Student: The target is a thioesterase domain-containing protein from Comamonadaceae.

Target sequence: MALEDFPEPLLHTIGFSSLLKTDPEAGTARVRFIARPEFAHTNGTIVQGGIITAWLDNAMAFAVVGRDPSAALASLELKVSFLERVGVETFEVEARIVRWGRSIVFLEADLWAADGRLLARASSTGKLLRVAA

Starting minibinder: SVSRELREFIRKHKGNEFTEADKKKLARLLEEMKEVLQEQIEKSTNFAYNKAFIMASYLQSLLTKPDLDAKKHKAMLRKMADIYEEAQ

This is the structural model for those sequences.
């Protein structure tokens, strides 16, 4: 997924609020998501794991394009650990590039509650495709 | 506005390289652009501001790299300004 191809309707549908920070040098991005009751099961109180996964996955894509906007990411593997229940609240995801290889990138992301609790964690392996200038 | 100053810089710059004075001016303009974009991001859902912010951050990081390509840098500066102005 290249910067020009970011799925704006999907991002808004899953509660994307804003990109808080990118750091091309450190290879990091921080993204705010606002949960809505329609994301939740258990009478609208616990955000479904697939939504959490989408937040983490998209934040890692922001780290890649933040490092190089001409790069495109194709995810190959995604692992998510759901550490605590996620309520219908506002969250921040911090993503980072662990390794920027020639054709393979390794990524991590953490989901943070407003009070600083770590709620979920992801790791991913992706393929880097360069978009011609 | 900062986007107008960026376009003026692009229009006036000649040659294949940025001087140290050019880099200093661009660093200031890009920092100002990032501040403006952060304000827009906080009060608008238009993703164009996020795209421009990503581009501004990257363009700023390139100013200290030894392989800086002034022609490609100006092309991306122009594209970022286009995105920002279209969102206004």
């Amino acid at each position: 997924m290249a910067l020009e191809d970011f799925p704006e309707p999907l991002l808004h549908t899953i509660g994307f609020s804003s990109l808080l920070k990118t750091d091309p040098e450190a290879g990091t991005a921080r993204v705010r998501f606002i949960a809505r009751p329609e994301f939740a099961h258990t009478n609208g109180t616990i955000v479904q794991g697939g939504i959490i996964t989408a937040w983490l996955d998209n934040a890692m894509a922001f780290a890649v394009v933040g490092r190089d906007p001409s790069a495109a990411l194709a995810s190959l593997e995604l692992k998510v650990s759901f550490l605590e229940r996620v309520g219908v609240e506002t969250f921040e995801v911090e993503a980072r590039i662990v390794r920027w290889g020639r054709s393979i990138v390794f990524l991590e992301a953490d989901l943070w509650a407003a009070d600083g609790r770590l709620l979920a964690r992801a790791s991913s392996t992706g393929k880097l495709l360069r978009v011609a200038a | 506005s900062v986007s107008r100053e960026l376009r003026e810089f692009i229009r006036k710059h000649k040659g294949n390289e940025f001087t140290e004075a050019d880099k200093k001016k661009l660093a200031r303009l890009l920092e100002e652009m990032k501040e403006v974009l952060q304000e827009q991001i906080e009060k608008s859902t238009n993703f164009a501001y996020n795209k421009a912010f990503i581009m501004a951050s990257y363009l700023q990081s390139l100013l200290t790299k030894p392989d800086l390509d002034a022609k490609k840098h100006k092309a991306m500066l122009r594209k970022m300004a286009d995105i920002y102005e279209e969102a206004q």

All structures and outcomes here are computed, not measured, and real binding may differ.

The binder's Lys14 sits in a loop, with no steady target contact. Does Lys14Gln reduce predicted affinity?

Tutor: No, it seems steady. Glutamine makes no lasting contact either, and the starting design remains the parent, the best design so far.

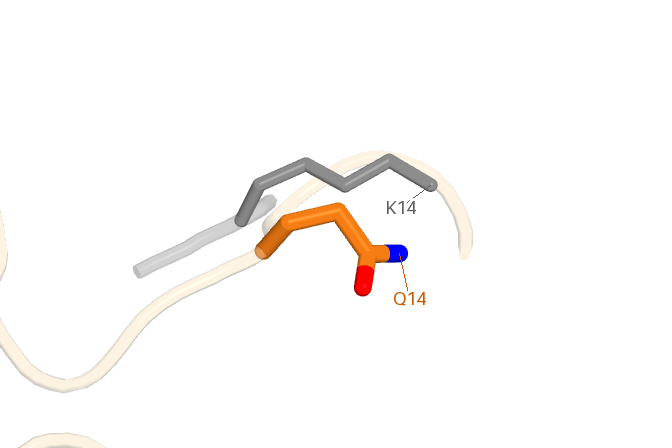
Lys14Gln, with the old side chain gray and the new one orange; target residues, blue in these close-ups, are too distant to appear. Each close-up shows one of several predicted models, with close polar atoms joined by dashes; the discussion ignores those that don't recur across predictions.

Student: Ser57, in the binder's third helix, rests against the target's Pro24. Would you call the Ser57Trp mutant stronger or weaker?

Tutor: Much weaker, as modelled. Tryptophan lies against the target's Thr22 instead. The binder's Phe53 gains target Leu19, but its Tyr58 loses target Asp68, suggesting that the bulky ring shifts the helix.

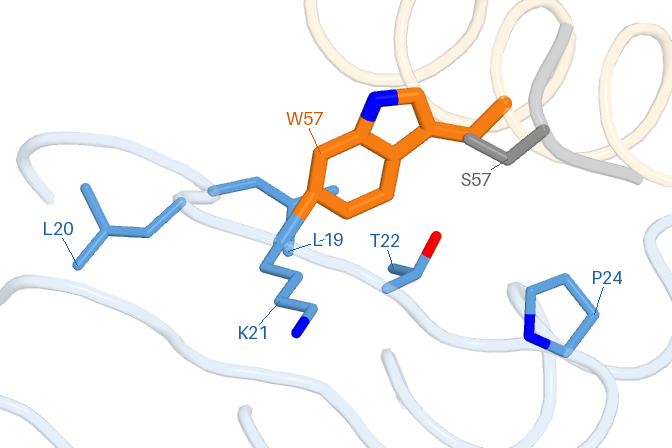
Ser57Trp near target Leu19, Thr22 and Pro24.

Student: Phe47, on the same helix, nestles among the target's Phe6, Glu8, Leu11, Phe16 and Phe62. Does Phe47Leu make a better binder?

Tutor: No, a far worse one is predicted. Leucine retains only Glu8 and Phe16. It is still hydrophobic, but probably too small to fill this largely aromatic pocket.

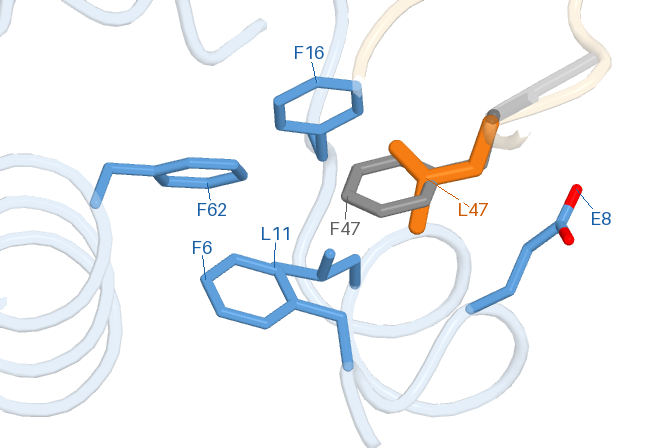
Phe47Leu with target Phe6, Glu8, Leu11, Phe16 and Phe62.

Student: The binder's Ser61, late in that helix, touches target Pro24. With Ser61Lys, is binding tightened or loosened?

Tutor: Greatly loosened, by the look of the prediction. Lysine only grazes the target's Pro24, Glu25 and Arg67, while binder residues 54, 57 and 58 lose Phe62, Pro24 and Arg67 respectively. A positive charge near Arg67 may unsettle the helix.

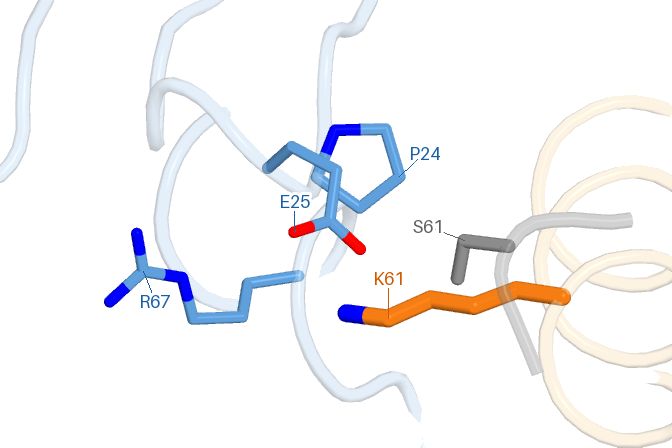
Ser61Lys beside target Pro24, Glu25 and Arg67.

Student: The binder's Asn50, also in the third helix, lies against target Leu19 and hydrogen-bonds to its backbone. Would you keep Asn50Lys or drop it?

Tutor: Drop it; predicted binding suffers badly. Lysine gives up Leu19 for the target's Phe16, which the binder's Phe47 loses. A long, charged chain probably fits poorly among these hydrophobic residues.

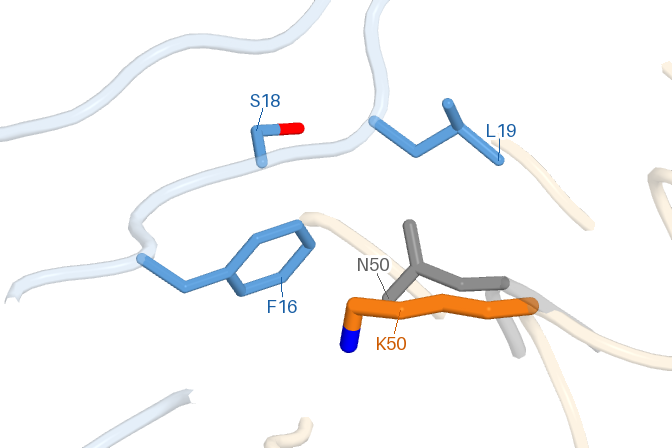
Asn50Lys near target Phe16, Ser18 and Leu19.

Student: Does Asn50Trp, replacing that same Leu19 partner, bind less well than the parent?

Tutor: Yes, less well in the model, though the drop is smaller than with lysine. Tryptophan touches the target's Phe16, Ser18 and Leu19 without the hydrogen bond. It may be too large for the space.

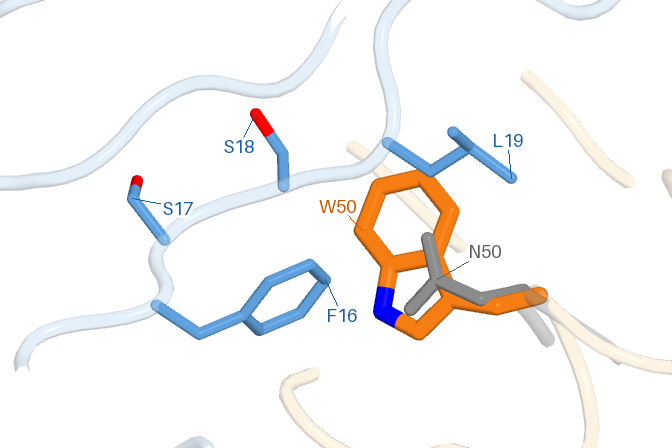
Asn50Trp with target Phe16, Ser17, Ser18 and Leu19.

Student: Midway along that helix, the binder's Ile54 meets the target's Leu3, Leu19, Phe62 and Val65. Does Ile54Met reduce affinity?

Tutor: Yes, predicted affinity falls sharply. Methionine keeps those partners and adds target Thr22, so the contacts don't explain the loss. Perhaps its flexible chain fits less snugly than branched isoleucine.

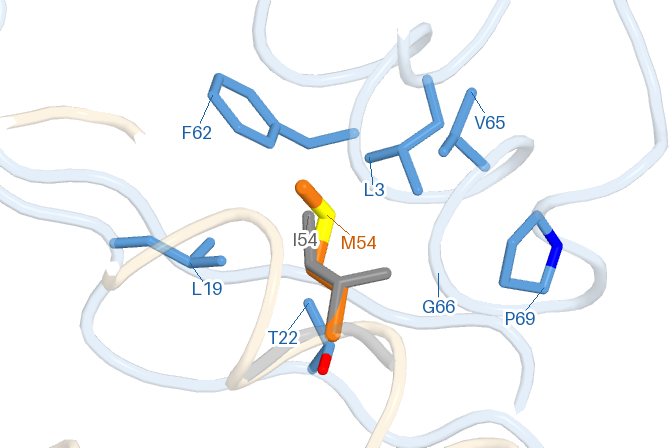
Ile54Met among target Leu3, Leu19, Thr22, Phe62 and Val65.

Student: Back to the binder's Asn50 and its hydrogen bond to target Leu19. Would Asn50Thr be stronger or weaker?

Tutor: Stronger, the model predicts. Threonine stays against Leu19 without the hydrogen bond, so a compact, partly nonpolar side chain seems to matter more than that bond. This mutant becomes the parent.

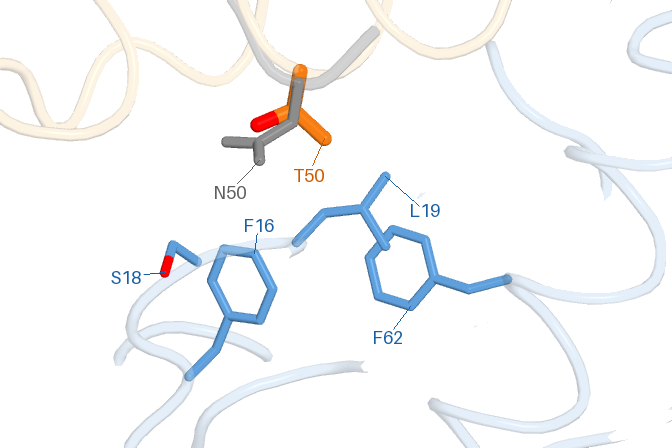
Asn50Thr with target Phe16, Ser18, Leu19 and Phe62.

Student: The binder's new Thr50 leans on target Leu19. Does Thr50Val make a better binder?

Tutor: No, the prediction is about the same. Valine reaches the target's Phe16, Leu19 and Phe62. Elsewhere, binder Gln38 hydrogen-bonds to Leu19's backbone, and binder Glu42 engages target Ser18 and Arg32, without net benefit. The small, branched shape both residues share may be what counts. Thr50 stays.

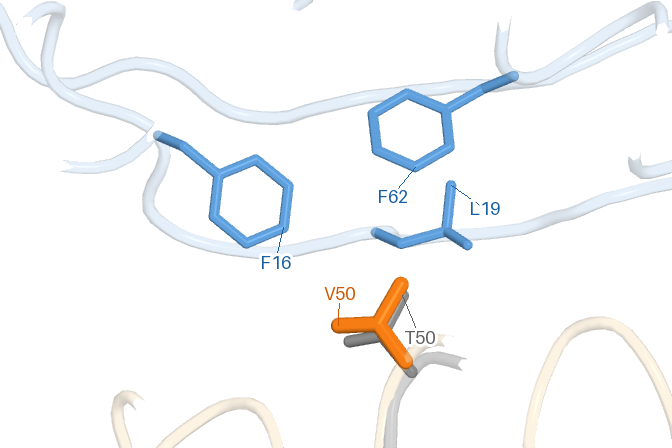
Thr50Val with target Phe16, Leu19 and Phe62.

Student: Glu39, in the binder's second helix, has no steady target partner. Does Glu39Asp tighten or loosen binding?

Tutor: Seemingly neither, in the prediction. Aspartate keeps the charge and likewise finds no partner.

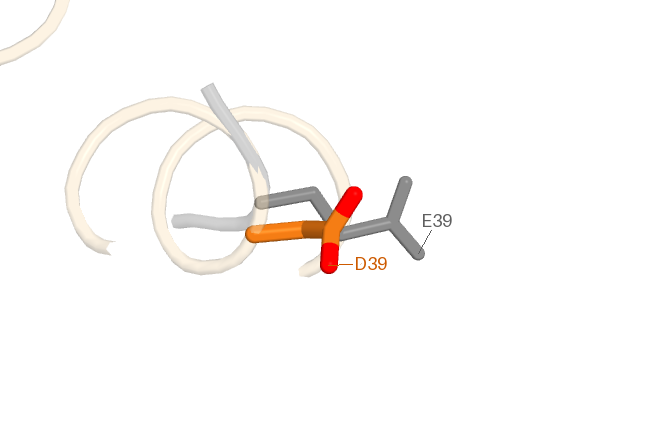
Glu39Asp, with no target residue close enough to draw.

Student: The binder's Leu68 sits in a loop, with no lasting hold on the target. Would you keep Leu68Phe or drop it?

Tutor: Drop it; modelled binding suffers. Phenylalanine makes no steady contact either, and binder Thr45 gains a backbone hydrogen bond to target His12. Neither explains the loss, which might arise within the binder's own fold.

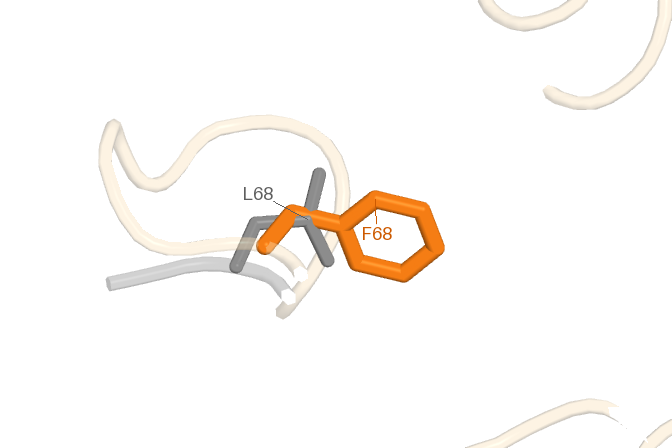
Leu68Phe, with no target residue nearby.

Student: Return to the binder's Ile54, against target Leu3, Leu19, Phe62 and Val65. Does Ile54Leu bind less well than the parent?

Tutor: Yes, far less well, as computed. Leucine picks up target Thr22 but loses Leu3 and Val65. Both it and methionine lack isoleucine's branch next to the backbone, so the site appears to select shape as well as hydrophobicity.

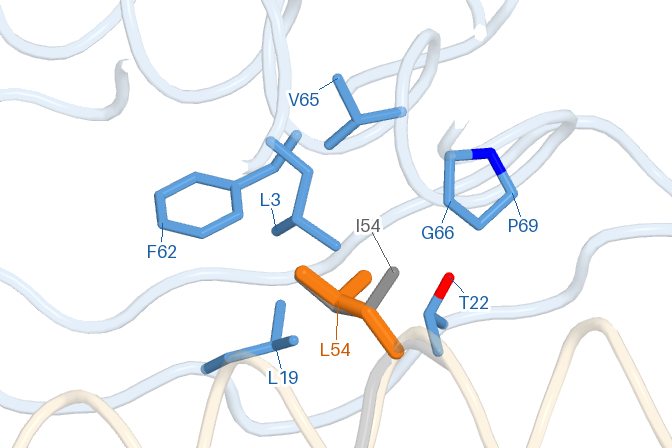
Ile54Leu among target Leu3, Leu19, Thr22, Phe62 and Val65.

Student: Thr45, in the loop before the binder's third helix, has no steady target contact in this parent. Does Thr45Asn reduce affinity?

Tutor: No, predicted affinity holds steady. Asparagine merely brushes the target's Glu8 and His12, probably too lightly to matter.

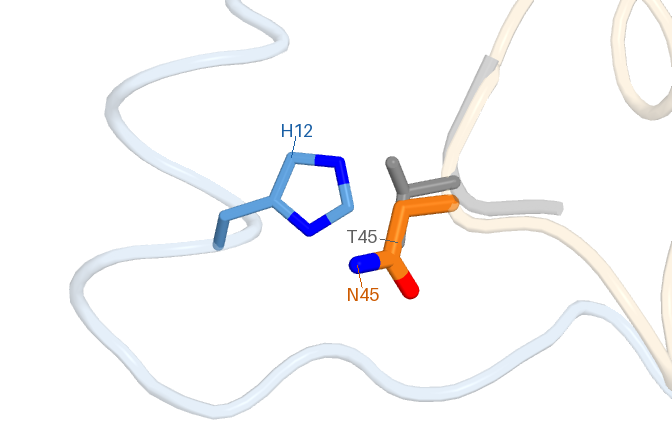
Thr45Asn beside target His12.

Student: And would Thr45Ala, at that same unengaged position, be stronger or weaker?

Tutor: Neither; it is predicted to be comparable. Alanine just skims target Glu8, suggesting that threonine's side chain contributes little.

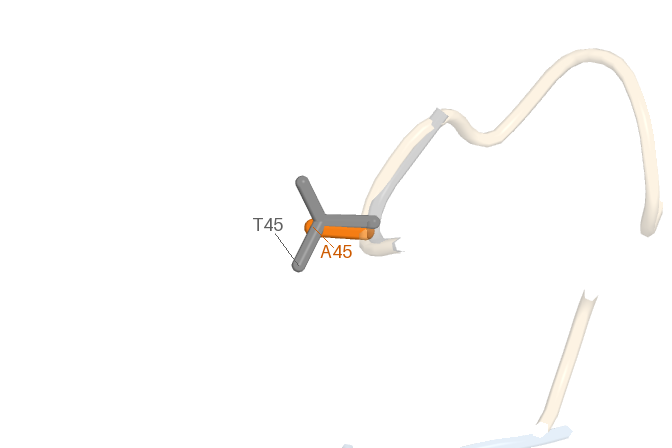
Thr45Ala, with no target residue close enough to show.

Student: Tyr58, on the binder's third helix, covers the target's Arg67, Asp68 and Pro69. Does Tyr58Gln make a better binder?

Tutor: No, a much worse one, according to the model. Glutamine holds only Pro69, and a new hydrogen bond from binder Ser61 to target Glu25 doesn't compensate. The broad ring probably supplies a packing surface that glutamine cannot.

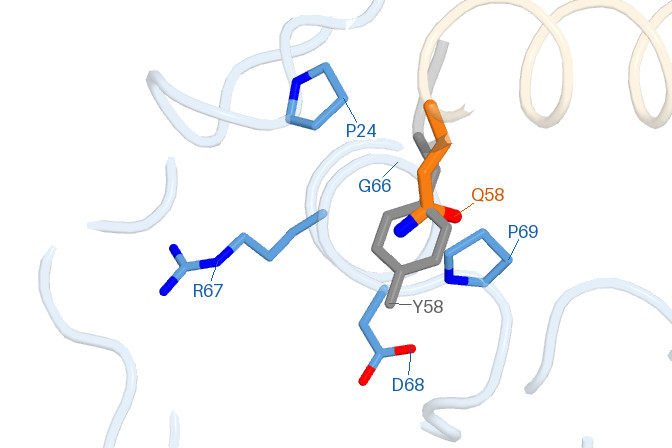
Tyr58Gln near target Arg67, Asp68 and Pro69.

Student: The binder's Ser61 still touches target Pro24. With Ser61Tyr, is binding tightened or loosened?

Tutor: Neither, by the look of the model. Tyrosine lies against the target's Pro24 and Glu25, while binder Lys65 loses its salt bridge to Glu25. Gain and loss may cancel. Size alone therefore seems not to have been lysine's problem at position 61.

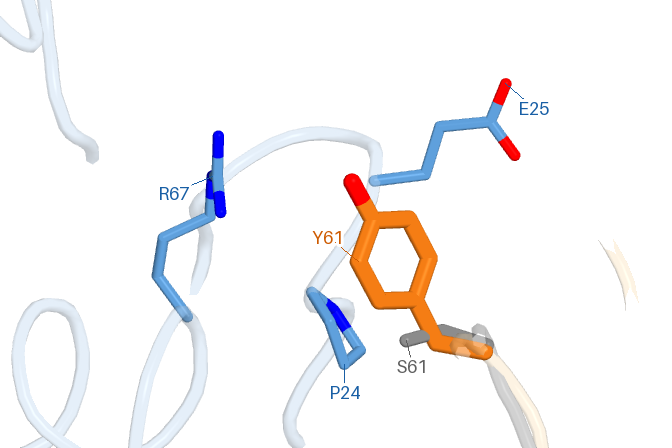
Ser61Tyr beside target Pro24, Glu25 and Arg67.

Student: Would you keep or drop Thr45Lys, at the binder's loop position with no steady partner?

Tutor: Either way; predicted binding doesn't shift. Lysine makes only glancing contact with target His12. This position seems tolerant, and the parent keeps threonine.

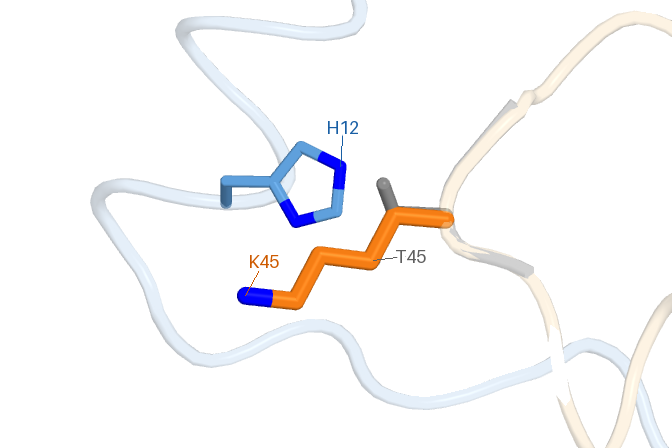
Thr45Lys beside target His12.

Student: Lys65, in the loop after the binder's third helix, forms that salt bridge with target Glu25. Does Lys65Phe bind less well than the parent?

Tutor: Yes, much less well in the prediction. Phenylalanine cannot pair with the acid and finds no steady partner. The lost bridge probably matters, though Ser61Tyr lost it harmlessly, perhaps because tyrosine supplied replacement contact.

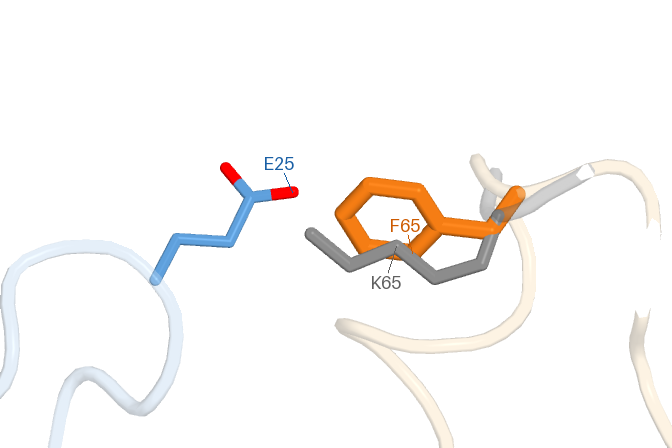
Lys65Phe near target Glu25.

Student: Ile41, in the binder's second helix, rests on target Ser18. Does Ile41Gln reduce affinity?

Tutor: No, predicted affinity increases. Glutamine keeps Ser18, touches target Leu19 and hydrogen-bonds to its backbone. The binder's Glu42 gains a salt bridge to target Arg32, and its Thr50 and Phe53 reach target Phe62 and Leu19 respectively, though its Ser57 leaves Pro24. The amide probably suits the strand's exposed backbone, which isoleucine's side chain cannot bond to. This mutation is carried forward.

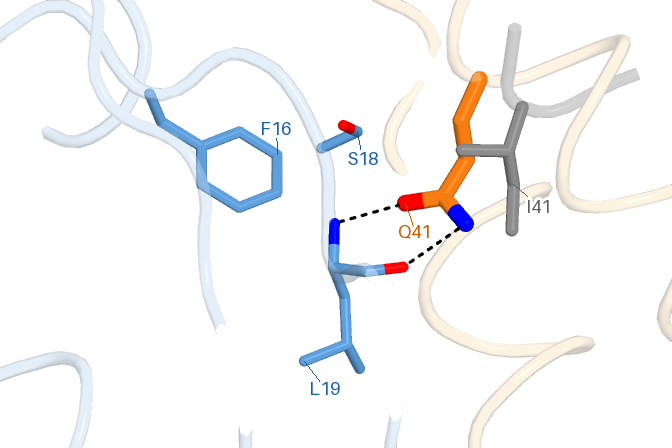
Ile41Gln with target Phe16, Ser18 and Leu19.

Student: Which design is best overall?

Tutor: The one carrying Asn50Thr and Ile41Gln. Its interface is modelled with confidence, and it is predicted to bind far better than the starting design.

Final sequence: SVSRELREFIRKHKGNEFTEADKKKLARLLEEMKEVLQEQQEKSTNFAYTKAFIMASYLQSLLTKPDLDAKKHKAMLRKMADIYEEAQ

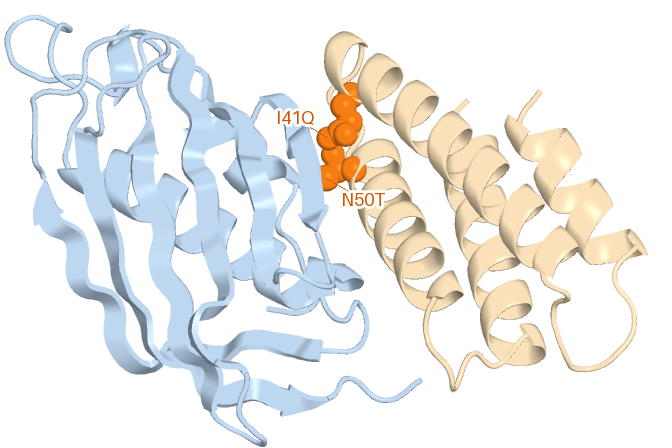
The final complex, with the target pale blue, the binder pale orange and the side chains at positions 41 and 50 as orange spheres.

Student: What does this target want from a binder?

Tutor: The predictions favor a closely fitted hydrophobic face on the binder's third helix. That means phenylalanine at 47 for the pocket around target Phe6, Leu11 and Phe62, isoleucine at 54 against Leu3, Leu19, Phe62 and Val65, and tyrosine at 58 over Arg67 and Pro69. Position 50 does best with a small, branched residue, threonine or valine, beside Leu19.

Around that face, they favor polar partners: glutamine at 41 for the backbone of target Leu19, lysine at 65 for Glu25, and serine at 57, which hydrogen-bonds to Thr22 in the final design. Position 61 accepts serine or tyrosine, and the changes tried at 14, 39 and 45 make little difference.

They argue against tryptophan at 50 or 57, lysine at 50 or 61, and phenylalanine at 65 or 68. They also disfavor giving up the rings at 47 and 58, or trading Ile54 for even a similar hydrophobic residue. Here, extra contacts alone do not promise better predicted binding.